The target was a DUF1579 domain-containing protein from Ktedonosporobacter rubrisoli, modelled with the sequence: MEKSENKFKRRKIVMALKGSWRNQYGSQLEITDESNGRIAGWFRSKVDGRIKGHEIAIVGVHQENLISFVLNGSPYTKFVVSWTGMLREGRIETLFTLVASERLTAEAEGAPARNQQLGPWEATTVGADVFERIS

The starting binder was a 115-residue nanobody (VHH): QVQLQESGGGLVQPGGSLRLSCAASGSLSDINKVGWYRQPPGKQREWVATIWQNGAIHYADSVKGRFAISRDNAKNTVYLQMNDLKPEDTAVYYCNAMRSLSESWGQGTQVTVSS

Computed backbone of the complex, before any changes:
Amino acid sequence: MEKSENKFKRRKIVMALKGSWRNQYGSQLEITDESNGRIAGWFRSKVDGRIKGHEIAIVGVHQENLISFVLNGSPYTKFVVSWTGMLREGRIETLFTLVASERLTAEAEGAPARNQQLGPWEATTVGADVFERIS
Amino acid sequence: QVQLQESGGGLVQPGGSLRLSCAASGSLSDINKVGWYRQPPGKQREWVATIWQNGAIHYADSVKGRFAISRDNAKNTVYLQMNDLKPEDTAVYYCNAMRSLSESWGQGTQVTVSS
């Protein structure tokens, strides 16, 4: 009985997803709600791009330490991003998929961005994001 | 933001070869994919080839069998070997990288295929 209660308390602490997180690029993830198997919050990119510095809403789901959430780049840029992964040893380890419908940056410094429809091997990027808690 | 610098462009006769280099600031291990693009005179920029972080490679149909993309992680450099060059390959060639959620471009290098 007492071991089971301590297990639940320790698992609950390890499973806490709410709070502030930072990935390996310095971008911030804030999870503001994890109730009822849902995820809500925002993402703020520290790296370049049209979303840099903006808080952009994220929504998603979780099942205990498993998590998946999405970001819509509108109105700043024409992409969507999904992350899927798990909380493990104090880190949210994810793979992300980004899909863009047009170029994300201007061709050259100072040149206006060109609206160009992306071909089949340009639209999608896959990568890894690891988020560490910052508070 | 990753900085990219192309080199290796020039004037070459039809049937000739050139090797382009794209040197990246920082580690290629942090870059999700690197692509080569080209902009022919008076035309829109077009995709040529992509190499992914895991080594997967894809080419545009117009260059398959003639161009080869590769990378050297120790030198943080991606290459485009261009063989059997044709006048229609004349363009400014750009490298492009995706790091995190952001895209970076080099300044471009001119390739001119003319007799």

Residues were numbered sequentially along each chain, not by an antibody scheme. All structures and outcomes came from computation, and none was measured experimentally.

The site combined a hydrophobic patch on the target's strands (F43, V81, W83, F96 and L98), a short helix bearing W121 and E122, the adjoining strand around T125, and loops carrying Y25, D48 and R103. The binder's CDR3 reached the patch and loops, CDR1 and CDR2 met near target T125, and framework residues lay against the helix and target R103. Each step was built on, and compared with, the best design so far, termed the incumbent.

## Step 1: S100T

In CDR3, S100 rested against target Y25. Substituting threonine was predicted to impair binding severely. The variant could not be placed reliably on the target, so its contacts were unknown; the added methyl may have crowded the site or strained the loop.

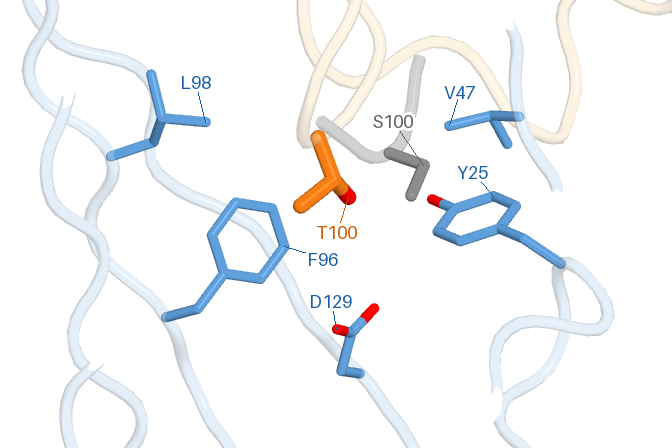
S100T near target Y25 and V47, with the old side chain gray, the new one orange and target residues blue. Each close-up shows one of several predicted models, with close polar atoms joined by dashes; the text counts only contacts that most of the models share.

## Step 2: N32F

Phenylalanine replaced N32 of CDR1, which lay against target T125. A large loss of affinity was expected, and no dependable model of the complex emerged. The ring possibly needed more room than the strand surface allowed.

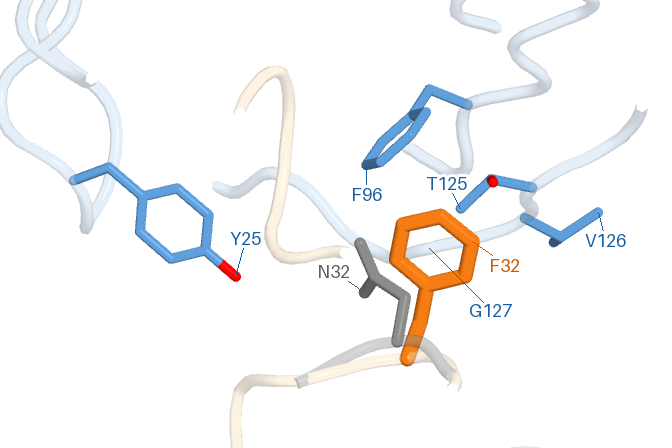
N32F, superposed on the earlier design's pose, beside target T125, V126 and G127.

## Step 3: W52F

W52 in CDR2, another neighbour of target T125, was reduced to phenylalanine. This was predicted to improve binding, and the variant became the incumbent. F52 settled against target W121 and V126, suggesting that the smaller ring fitted better between helix and strand. Binder M98 also reached target L98, although hydrogen bonds from binder K33 to target T125 and from the binder R45 backbone to target Q116 were lost.

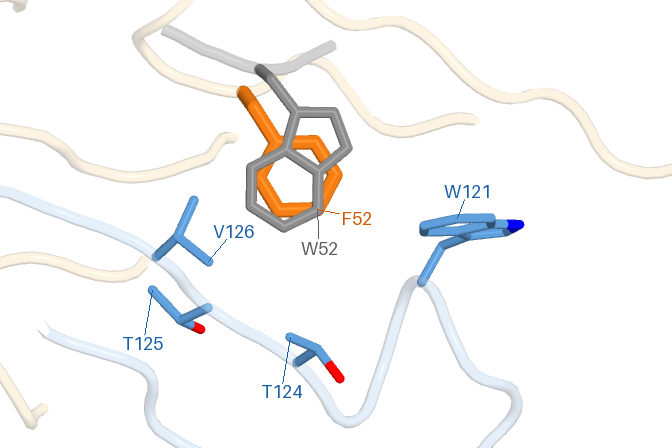
W52F with target W121, T125 and V126.

## Step 4: F52L

The new phenylalanine, touching target W121 and V126, was exchanged for leucine. The substitution was expected to reduce affinity sharply, so F52 stayed. Leucine held no consistent contact, and losses extended to the binder's interactions with target E122 and L104. A broad aromatic face probably bridged a gap that leucine could not.

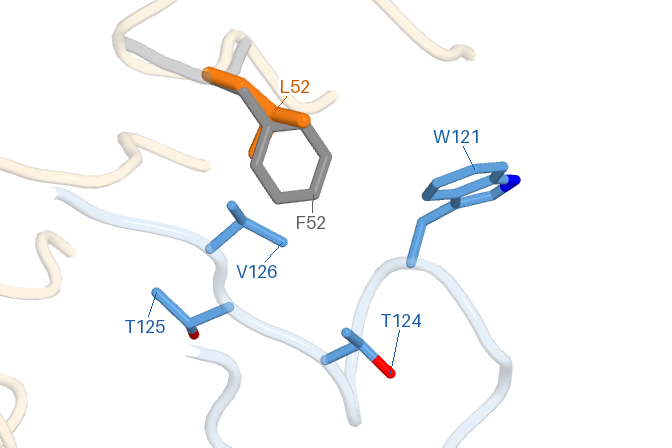
F52L with target W121 and V126.

## Step 5: E103D

Aspartate shortened E103 of CDR3, which formed a salt bridge with target R103 and hydrogen bonds with target L104 and T105. Predicted binding was essentially unchanged, and glutamate was retained. D103 kept only a hydrogen bond to target T105. New bonds from binder K33 to target T125 and from the binder R45 backbone to target R103 may have compensated.

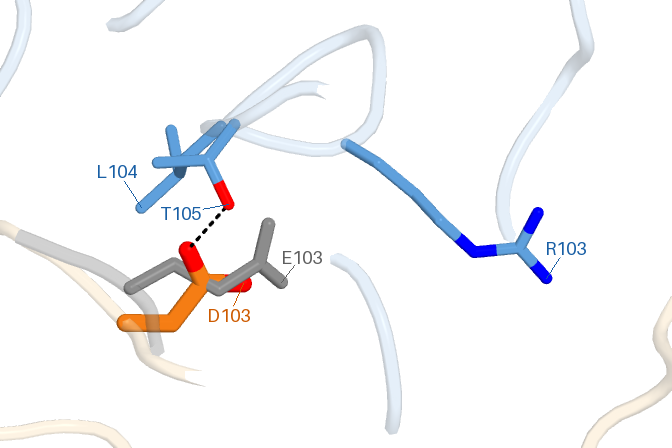
E103D beside target R103, L104 and T105.

## Step 6: K33Q

K33 in CDR1 donated hydrogen bonds to the backbone of target W121, E122 and T124 and leaned on target T125. Glutamine here was predicted to impair binding greatly, leaving no trustworthy bound arrangement. Carbonyls exposed at the end of a helix suit an ammonium group, and a shorter, neutral amide presumably could not engage them equally.

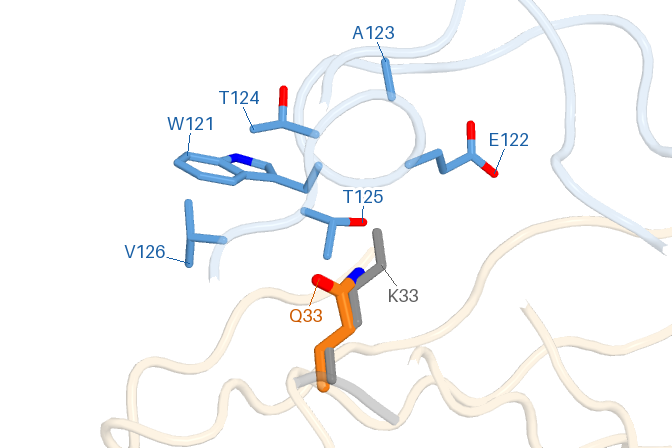
K33Q against the target segment from W121 to V126.

## Step 7: M98R

Arginine was introduced at M98, a CDR3 residue contacting target L98, L104 and T125. Affinity was expected to fall steeply. R98 still touched target L98 and added a hydrogen bond to target T125, but both it and binder E103 lost contact with target L104. Placing a charge among leucines probably cost more than the added polar contacts returned.

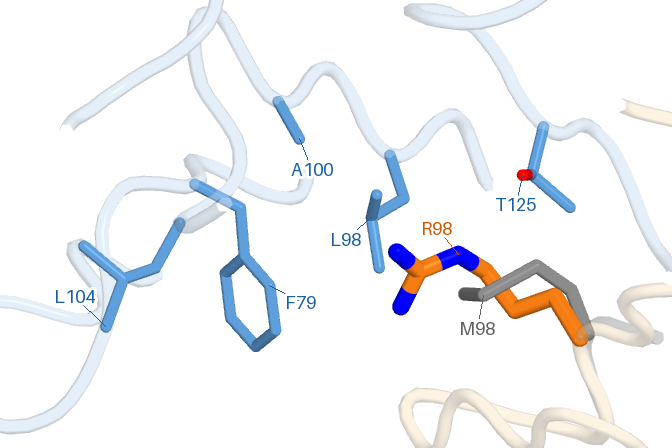
M98R among target L98, L104 and T125.

## Step 8: N32W

Binder N32, still against target T125, was changed to tryptophan. The substitution was predicted to impair binding severely, and the complex could not be modelled with confidence. Together with N32F, this suggested that the position could not accommodate large rings.

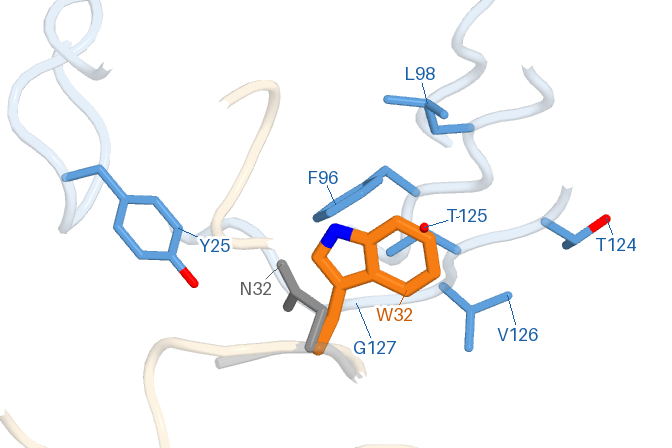
N32W, superposed on the earlier design's pose, near target Y25, F96 and T125.

## Step 9: H58Y

H58 of CDR2, which lay on target W121, became tyrosine. Little change in affinity was expected, and the incumbent stood. Y58 preserved that contact, while binder M98 slipped away from target L98. Either ring appeared adequate against the tryptophan.

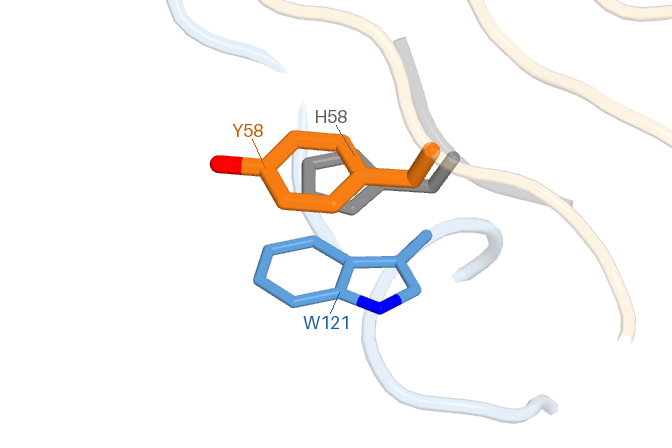
H58Y beside target W121.

## Step 10: L101F

L101 of CDR3 sat among target F43, F79, V81, W83, F96 and L98. Its replacement by phenylalanine was expected to enhance affinity greatly, making W52F/L101F the incumbent. F101 kept all those neighbours and also reached target I51. Nearby, binder S102 gained contact with target V47, whereas binder M98 lost target L98. The larger ring most likely filled this aromatic-rich pocket more completely.

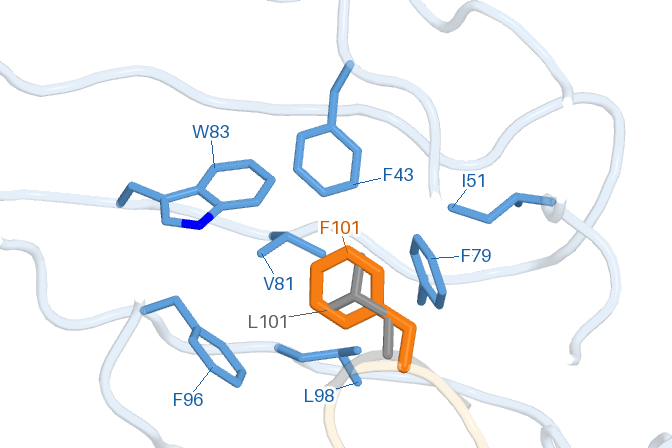
L101F among target F43, I51, F79, W83 and F96.

## Step 11: R99I

Isoleucine replaced R99, a CDR3 residue lying against target Y25. This was predicted to impair binding. I99 still touched the tyrosine, but neighbouring binder residues traded contacts with target V47 and I51 for interactions with target D48. The β-branched side chain may have shifted the loop out of its better fit.

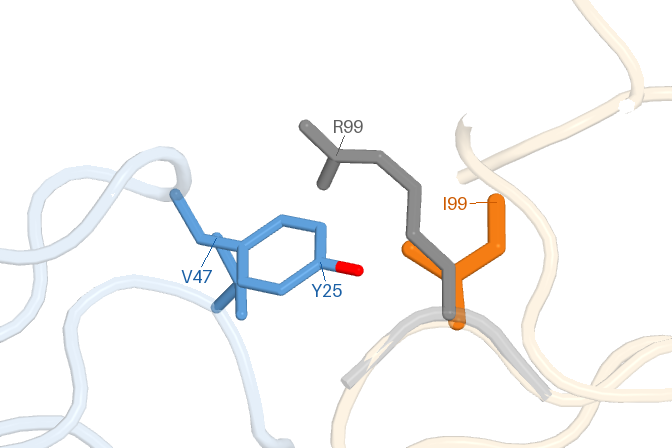
R99I with target Y25 and V47.

## Step 12: T50V

T50 in CDR2 only grazed target W121. Valine, of similar shape, left expected affinity about level and was not adopted. Its contact was equally marginal, implying that the threonine hydroxyl contributed little.

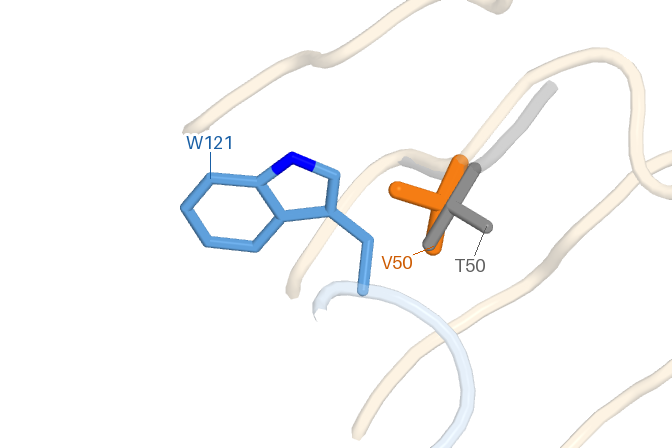
T50V near target W121.

## Step 13: T50Y

The same threonine, at the fringe of target W121, was enlarged to tyrosine. No appreciable effect on binding was predicted, and T50 remained. Y50 made fuller contact with the tryptophan, but binder S102 and E103 lost hydrogen bonds to the backbone of target D48 and L104, respectively. Gain and loss may have cancelled.

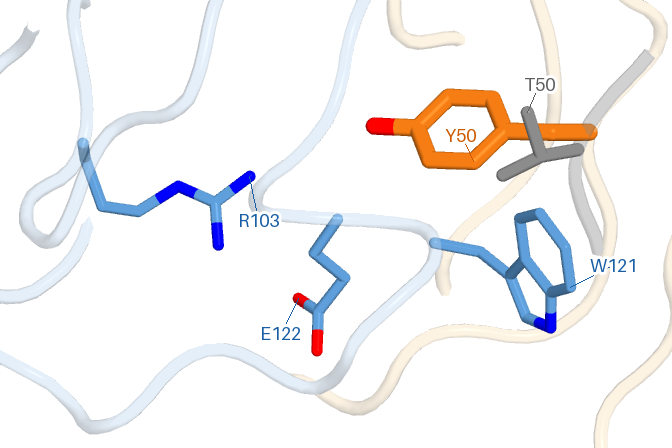
T50Y with target R103, W121 and E122.

## Step 14: H58V

Valine took the place of binder H58, whose ring met target W121. The substitution was expected to reduce affinity. V58 still reached the tryptophan, while binder F101 lost contact with target F96. Given the tolerance of tyrosine, a flat ring probably covered the tryptophan better than a short, branched side chain.

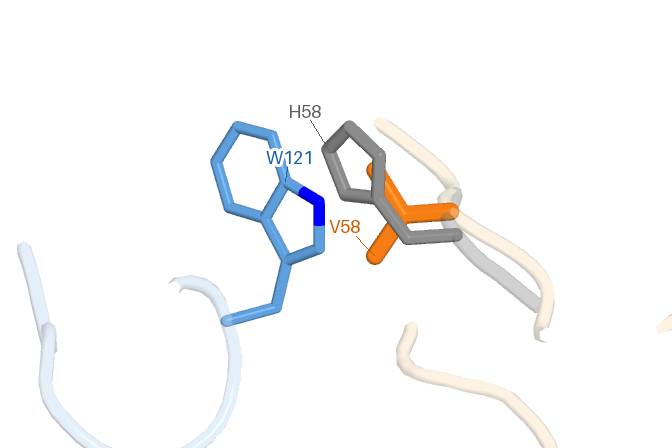
H58V beside target W121.

## Step 15: S100R

Binder S100, now touching target Y25 and V47, was replaced with arginine. Binding was predicted to be strongly impaired. R100 formed salt bridges with target D48 and D129, yet binder D30 and R99 both lost their hold on target Y25, and binder R45 left target P112. As with threonine, extra bulk seemed to disturb the loop's seating, which the new charge pairs did not offset.

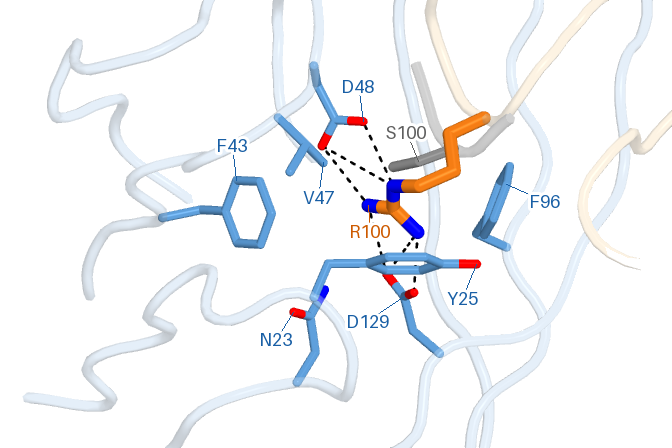
S100R among target Y25, V47, D48 and D129.

## Step 16: D30W

D30 of CDR1, hydrogen-bonded through its backbone to target Y25, became tryptophan. Expected affinity scarcely moved, and the incumbent was kept. W30 preserved the bond and added contacts with target Q24 and Y25. A backbone interaction could account for the tolerance, but the contacts did not explain why the added packing brought no benefit.

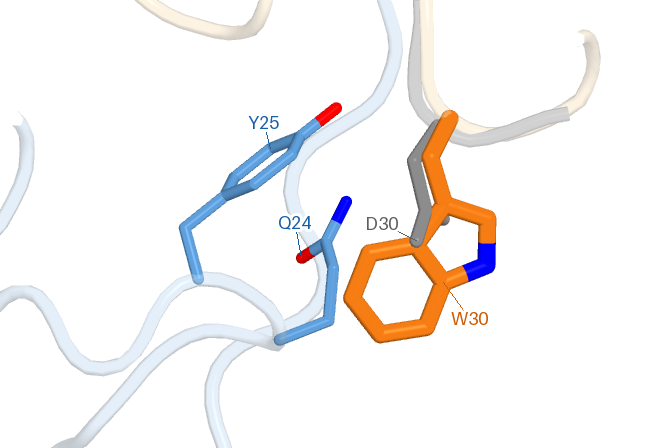
D30W with target Q24 and Y25.

## The resulting design

The best design was W52F/L101F, with a confidently modelled interface and predicted binding far better than that of the start: QVQLQESGGGLVQPGGSLRLSCAASGSLSDINKVGWYRQPPGKQREWVATIFQNGAIHYADSVKGRFAISRDNAKNTVYLQMNDLKPEDTAVYYCNAMRSFSESWGQGTQVTVSS

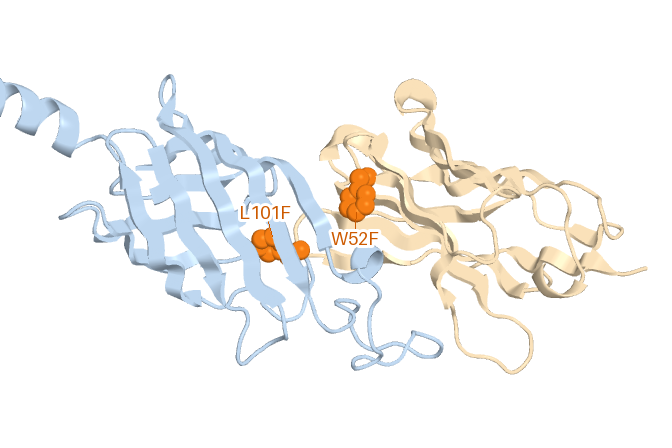
The whole complex, with the target pale blue, the binder pale orange and the W52F/L101F side chains as orange spheres.

The predictions favored phenylalanine at two binder positions: 101, where it filled the target's hydrophobic pocket, and 52, where it lay against target W121 and outperformed both tryptophan and leucine. They also favored keeping lysine at 33 for the target's backbone carbonyls, uncharged methionine at 98, arginine over isoleucine at 99, and a ring at 58. Binder framework residues Y37, R45, W47 and W105 contributed contacts but were never varied.

Binder positions 30 and 50 tolerated the substitutions tried, and either acidic residue served at 103. The changes to avoid were large rings at 32, enlargement of the serine at 100, positive charge at 98, loss of the lysine at 33 and loss of the rings at 52 and 58. Overall, predicted affinity benefited from well-fitted aromatic side chains that left the surrounding loop contacts largely intact.